Engineer: This site on an OmpR/PhoB-type domain-containing protein mixes nonpolar side chains with acidic ones, across helices and a tryptophan-bearing loop. A binder has to cover the greasy parts without stranding the charges away from water.

The target sequence is: MESASTPPAQWPTLSQTDCGVLRVLLSQHGRIISRDTIQRMAGLDSVSTRRVDAAIVVLRRILGADAVTTVRRRGWMLADDAVPATEELLAHQIETVK

The starting minibinder, of 91 residues, is: SRRFERLRRRLDRGLVLTPEEEAQAREMGREAIARLRRDGISPERAFRMIKIMGNLYRQFADETARKIGLRALRIVLDDALAQAEREAAAQ

Computed backbone of the complex, before any changes:
Amino acid sequence: MESASTPPAQWPTLSQTDCGVLRVLLSQHGRIISRDTIQRMAGLDSVSTRRVDAAIVVLRRILGADAVTTVRRRGWMLADDAVPATEELLAHQIETVK
Amino acid sequence: SRRFERLRRRLDRGLVLTPEEEAQAREMGREAIARLRRDGISPERAFRMIKIMGNLYRQFADETARKIGLRALRIVLDDALAQAEREAAAQ
């Protein structure tokens, strides 16, 4: 659908939920954060915890697996080295909403 | 090192920039290098930061912005490699 007359965004577009999960990971960068904690901190208590997993898939696709590390049975971590790229990506989402 | 060269090639991807685009990429690269040096970022950490930022820039829809960003990252990577080699020689 890339050809659908809409001007292309400069940056990949994140849903509000994806942004929320990313902001939680950013606030705790370098630390492993559980699915339940991410769900609570992102304000997603009213939806399935699988929504967090879906957001992680999107974030890893955009930033790479080196940026968002899966730690089996523990949760996920945003690498400290990914902070500049994460901040830039989130800044773009604000501009896109305007 | 071999991993630096692999990343360098991924960032290049046969990019062709105009002289104006090259100038802009050099300015961005110099500013990024200055910040990394000011903050004391090691070549190893710079490598990881560049790799991650490269993932983001490759997804720019605007071809000009994508080329400029990736070229700037290559400039920063070359500086990090030179620093790593200088530090190794001083051992």

How do they meet?

Analyst: Mainly through the binder's third helix and the loop after it. Every structure and change in binding described here is predicted, and none is measured. Each variant is built on and compared with the best design so far, called the reference.

Engineer: Binder Ile52, in helix 3, rests against target Ala67, Asp81 and Ala82. What does I52V do?

Analyst: Computed binding goes down. Val52 keeps both alanines but no longer reaches Asp81, while binder Ala65 picks up target Gln10. The shorter side chain probably fills this space less well.

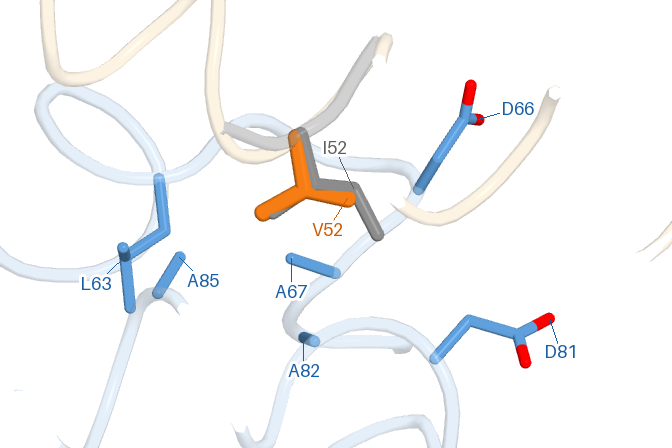
I52V, with the old side chain gray, the new one orange and target residues, including Ala67, Asp81 and Ala82, blue. Throughout, dashed lines are the polar contacts of just the one model drawn; a bond that most other predictions lack is treated as absent in the text.

Engineer: At the end of that helix, Phe60 lies against target Gln10 and Trp11. How does F60Q fare?

Analyst: It is a much poorer predicted binder, with no reliable placement on the target. A flexible amide may be a poor substitute for a flat ring beside the tryptophan.

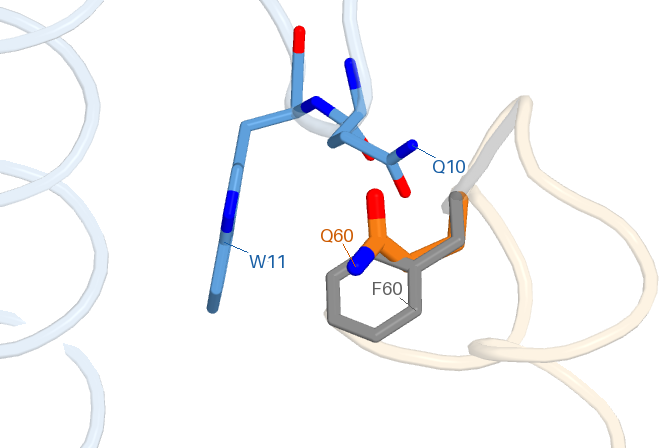
F60Q laid onto the earlier design's pose, with target Gln10 and Trp11.

Engineer: And F60H, replacing the same ring next to target Gln10 and Trp11?

Analyst: That gives a predicted gain and becomes the reference. His60 touches the same residues, so the contacts alone don't explain the improvement. Plausibly, a flat but more polar ring suits a loop offering both an amide and an indole.

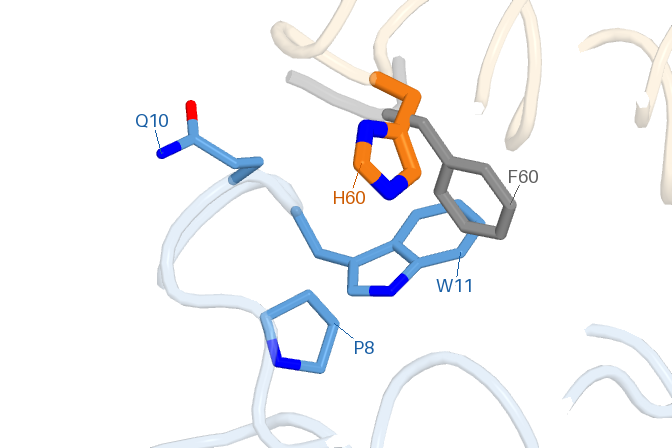
F60H beside target Pro8, Gln10 and Trp11.

Engineer: Binder Arg48, in helix 3, leans on target Asp81 and forms a salt bridge with it. What about R48Y?

Analyst: It underperforms badly in silico. The binder sits differently, with Tyr48 against target Pro84, Ala85 and Glu88. Tyrosine has no positive charge, so the lost pairing probably helps set the binder's position.

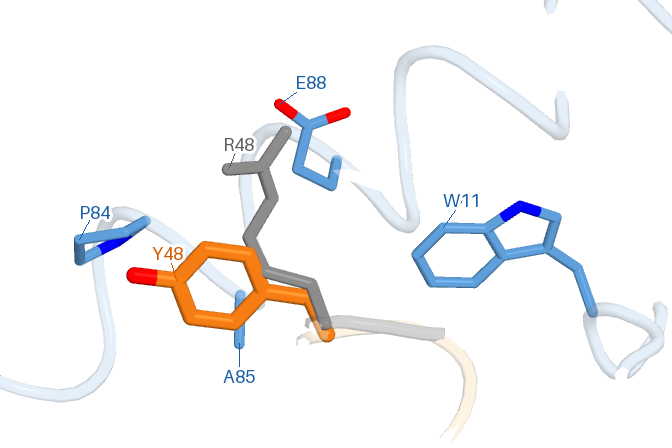
R48Y with the old binder laid onto the new pose, near target Pro84, Ala85 and Glu88.

Engineer: Binder Asn55, midway along helix 3, hydrogen-bonds to the backbone of target Leu63. What happens with N55Y?

Analyst: The predicted loss is large, and the binding arrangement becomes uncertain. A bulky ring may not fit so close to the target's backbone.

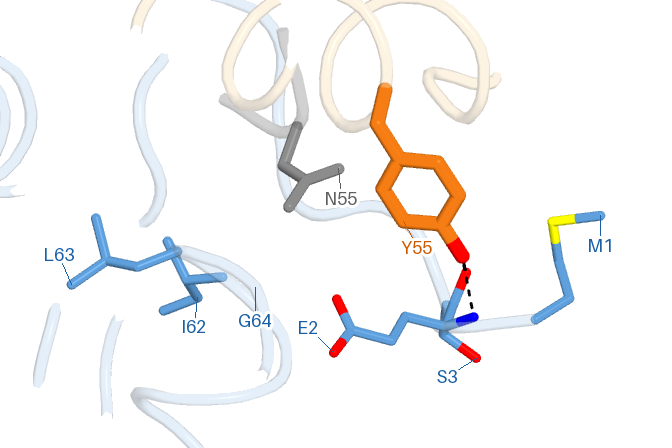
N55Y with target Ile62, Leu63 and Gly64.

Engineer: Met53, on the same binder helix, covers target Pro84 and Ala85. How does M53L compare?

Analyst: It is a poorer predicted binder. Leu53 retains both partners, so no lost contact accounts for this. Unbranched methionine may simply mould to that surface better.

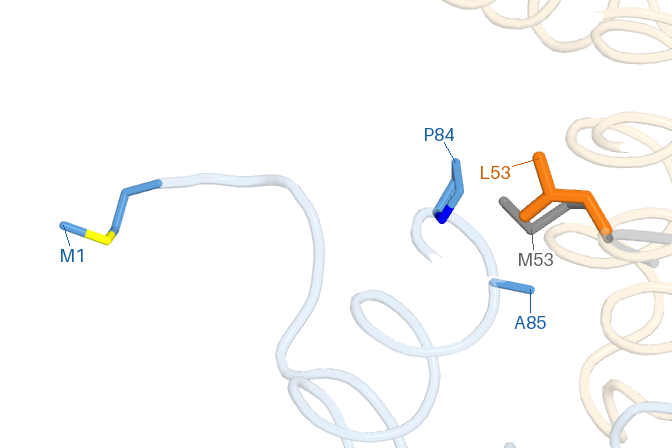
M53L next to target Pro84 and Ala85.

Engineer: In the reference, Leu56 of helix 3 sits among target Trp11, Ala85, Glu88 and Leu89. What does L56E give?

Analyst: Computed binding falls sharply, and no dependable complex emerges. The likely cost is putting a carboxylate into a largely nonpolar patch, beside a glutamate that would repel it.

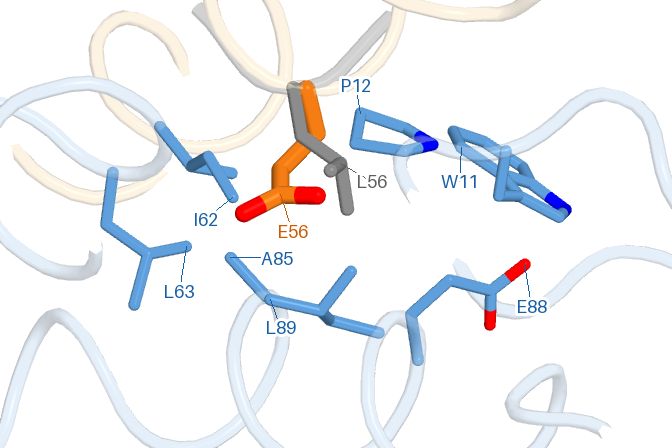
L56E laid onto the earlier design's pose, among target Trp11, Ala85, Glu88 and Leu89.

Engineer: Binder Arg35, in helix 2, has no lasting contact with the target. What about R35K?

Analyst: It brings a large predicted loss, with the binder's placement unresolved. The charge is unchanged, and interface contacts offer no explanation. Arginine might support the binder's own fold, but that is a guess.

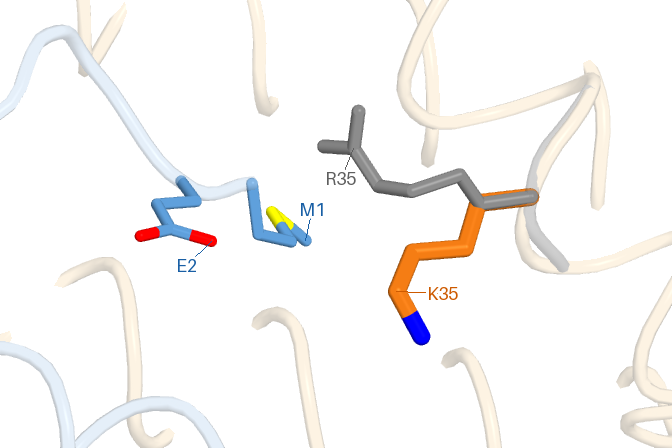
R35K laid onto the earlier design's pose, with target Met1 and Glu2.

Engineer: Binder Leu73, in helix 4, also lacks a regular target partner. How does L73I do?

Analyst: It strongly underperforms in silico. Ile73 doesn't engage the target either, so the cause may be indirect. Isoleucine branches nearer the backbone, which could disturb how the binder's helices fit together.

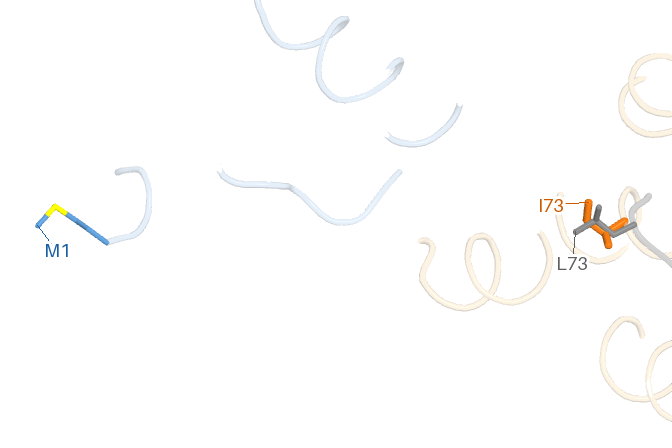
L73I with target Met1.

Engineer: Binder Asp62, in the loop after helix 3, only grazes target Gln10 in the reference. What follows from D62T?

Analyst: A predicted loss. Thr62 meets target Ala9, but binder Leu56 loses touch with target Glu88. The new loop contact apparently doesn't make up for the change along the helix.

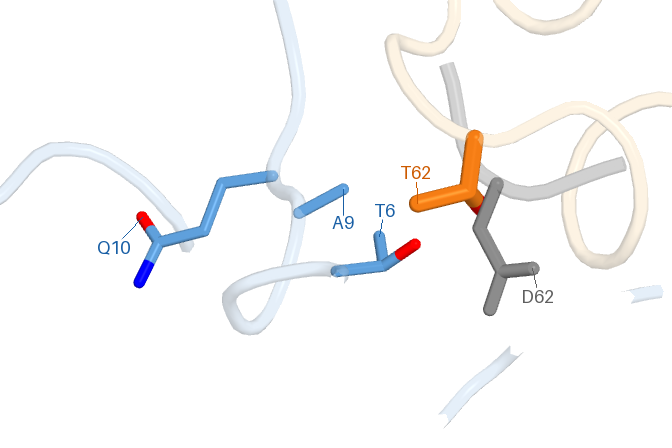
D62T near target Thr6, Ala9 and Gln10.

Engineer: Binder Ile50 is in helix 3 but makes no consistent target contact. And I50L?

Analyst: Computed binding is essentially unchanged, so the reference keeps isoleucine. Leu50 also stays out of the interface, and either nonpolar shape seems acceptable there.

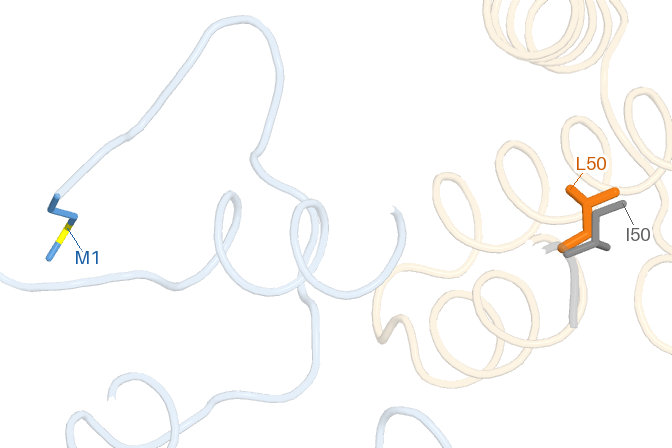
I50L with target Met1.

Engineer: Back at binder Asn55, with its hydrogen bond to the backbone of target Leu63, what does N55D do?

Analyst: It makes a far poorer predicted binder. The binder shifts, and Asp55 finds no stable partner. Aspartate cannot donate a hydrogen bond as the amide can, and its charge is probably unwelcome near backbone oxygens.

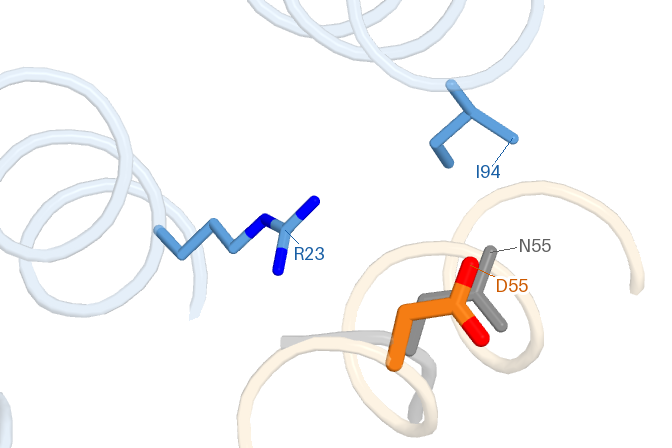
N55D with the old binder laid onto the new pose, showing target Arg23 and Ile94.

Engineer: How about L56F, replacing the binder leucine that touches target Trp11, Ala85, Glu88 and Leu89?

Analyst: Computed binding drops steeply, leaving no trustworthy pose. Phenylalanine is nonpolar too, which suggests that size and shape matter here as well as greasiness.

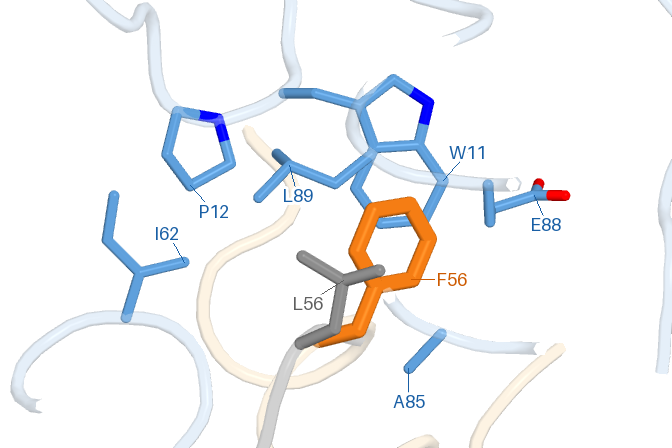
L56F laid onto the earlier design's pose, with target Trp11, Ala85, Glu88 and Leu89.

Engineer: N55A removes the binder amide that bonds to the backbone of target Leu63. What is the result?

Analyst: It performs about the same in silico, and the reference retains Asn55. Ala55 has no persistent contact, and binder Gln59 also loses its hydrogen bond to the backbone of target Ile62. Those bonds look dispensable, so the trouble with tyrosine and aspartate is more likely the bulk or charge they add.

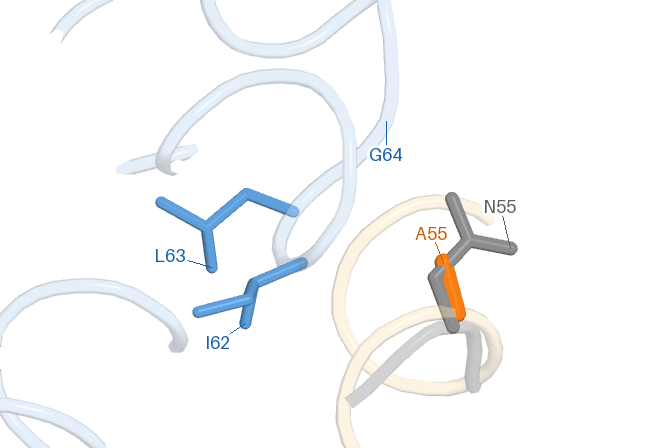
N55A beside target Ile62, Leu63 and Gly64.

Engineer: What about D62P, at the binder loop aspartate that just brushes target Gln10?

Analyst: Computed binding goes up, and this becomes the reference, carrying F60H/D62P. Pro62 lies against target Ala9, Gln10 and Trp11, and the binder shifts. Its Tyr57 reaches target Glu88, while its His60 meets target Pro12 and hydrogen-bonds to the backbone of target Ile62. Binder Gln59 gives up those same interactions, and binder Leu56 leaves target Leu89. Proline probably stiffens the loop while offering a compact nonpolar surface.

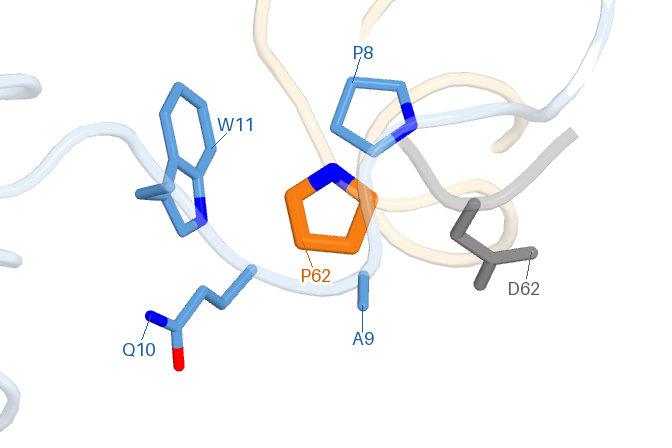
D62P with target Ala9, Gln10 and Trp11.

Engineer: With binder Pro62 now against target Ala9, Gln10 and Trp11, what does P62L do?

Analyst: It causes a large predicted loss. Leu62 holds no regular contact, and the binder moves. Target Glu88 loses its packing with binder Met53 and Leu56 and its hydrogen bond with binder Tyr57. This suggests that proline's backbone constraint matters more than nonpolar character alone.

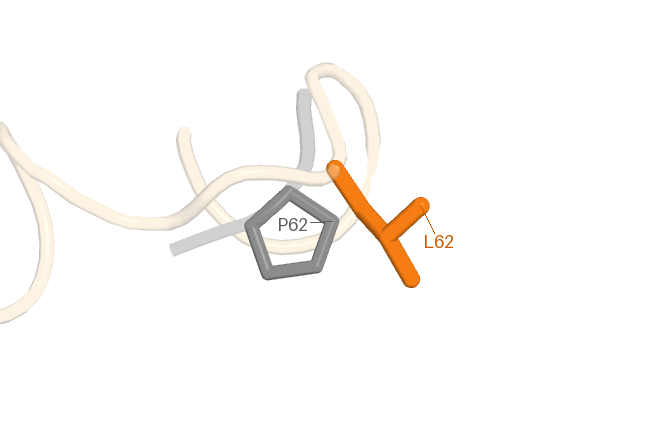
P62L with the old binder laid onto the new pose and no target residue near enough to draw.

Engineer: In this reference, binder Leu56 touches target Trp11, Ala85 and Glu88. How does L56H fare?

Analyst: It underperforms by a wide margin in silico, without settling into a credible pose. A rigid, polar ring probably matches neither the shape nor the chemistry of the space leucine fills.

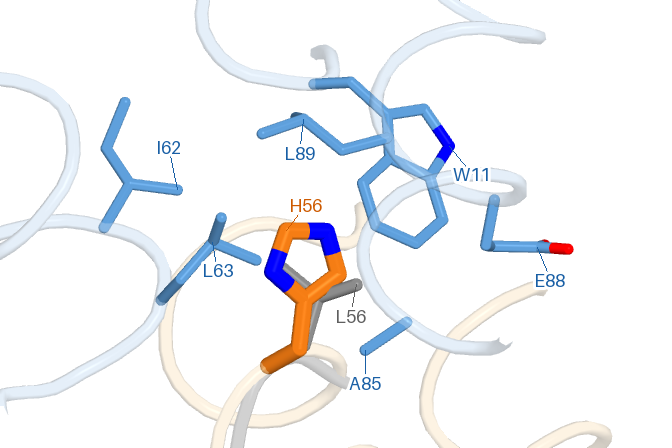
L56H laid onto the earlier design's pose, among target Trp11, Ala85 and Glu88.

Engineer: And L56F with the proline in place, where the leucine's partners are target Trp11, Ala85 and Glu88?

Analyst: It is again a much poorer predicted binder. Phe56 contacts target Ile62 and Leu89 instead, in a shifted pose. Binder Tyr57 loses its hydrogen bond to target Glu88, and binder Pro62 leaves target Ala9. The larger ring seems to find room only by displacing the binder.

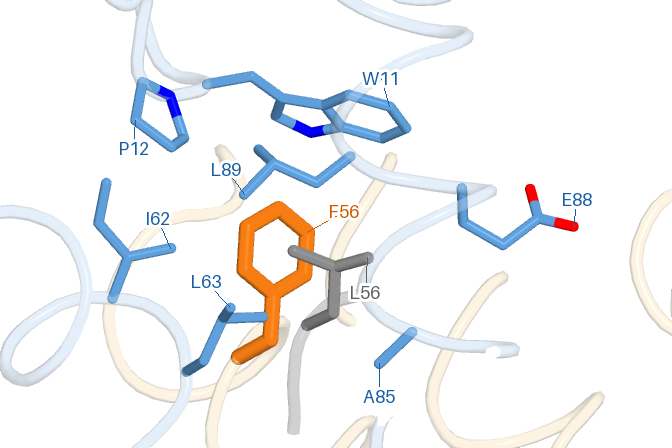
L56F with target Trp11, Ile62, Glu88 and Leu89.

Engineer: Which design comes out best overall?

Analyst: F60H/D62P, a far better predicted binder than the start, with a confidently modelled interface.

Its sequence is: SRRFERLRRRLDRGLVLTPEEEAQAREMGREAIARLRRDGISPERAFRMIKIMGNLYRQHAPETARKIGLRALRIVLDDALAQAEREAAAQ

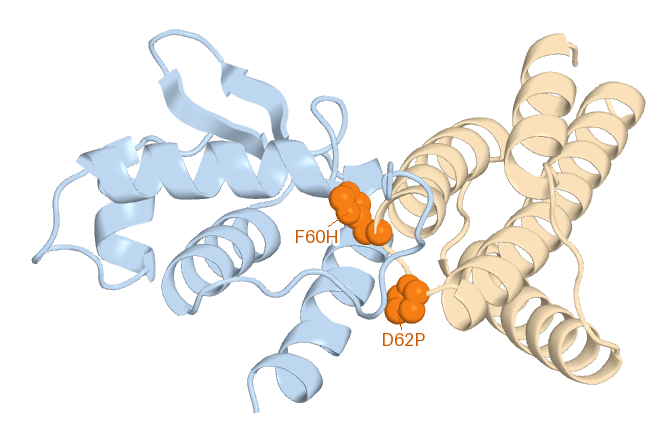
The whole final complex, with the target pale blue, the binder pale orange and the side chains changed by F60H/D62P as orange spheres.

Engineer: So what does this target want from a binder?

Analyst: The predictions favor a helix with positive charge at one end and closely fitted nonpolar side chains along its face. Binder Arg45 and Arg48 pair with target Asp81, though only Arg48 is probed by a replacement. Binder Met49, Ile52 and Met53 cover the stretch around target Asp81, Ala82, Pro84 and Ala85, with isoleucine preferred over valine at 52 and methionine over leucine at 53. Binder position 56 favors leucine against target Trp11, Ala85 and Glu88, and neighboring Tyr57 hydrogen-bonds to that glutamate. Toward the target's tryptophan loop, the preference is for a small polar ring, histidine, at binder position 60 and a rigid proline at 62.

On the binder, the predictions argue against glutamate, phenylalanine or histidine at 56, tyrosine at 48, glutamine at 60, and threonine or leucine at 62. Position 55 is best kept small and neutral. Even conservative replacements outside the interface deserve caution, since I50L is tolerated while R35K and L73I bring large predicted losses.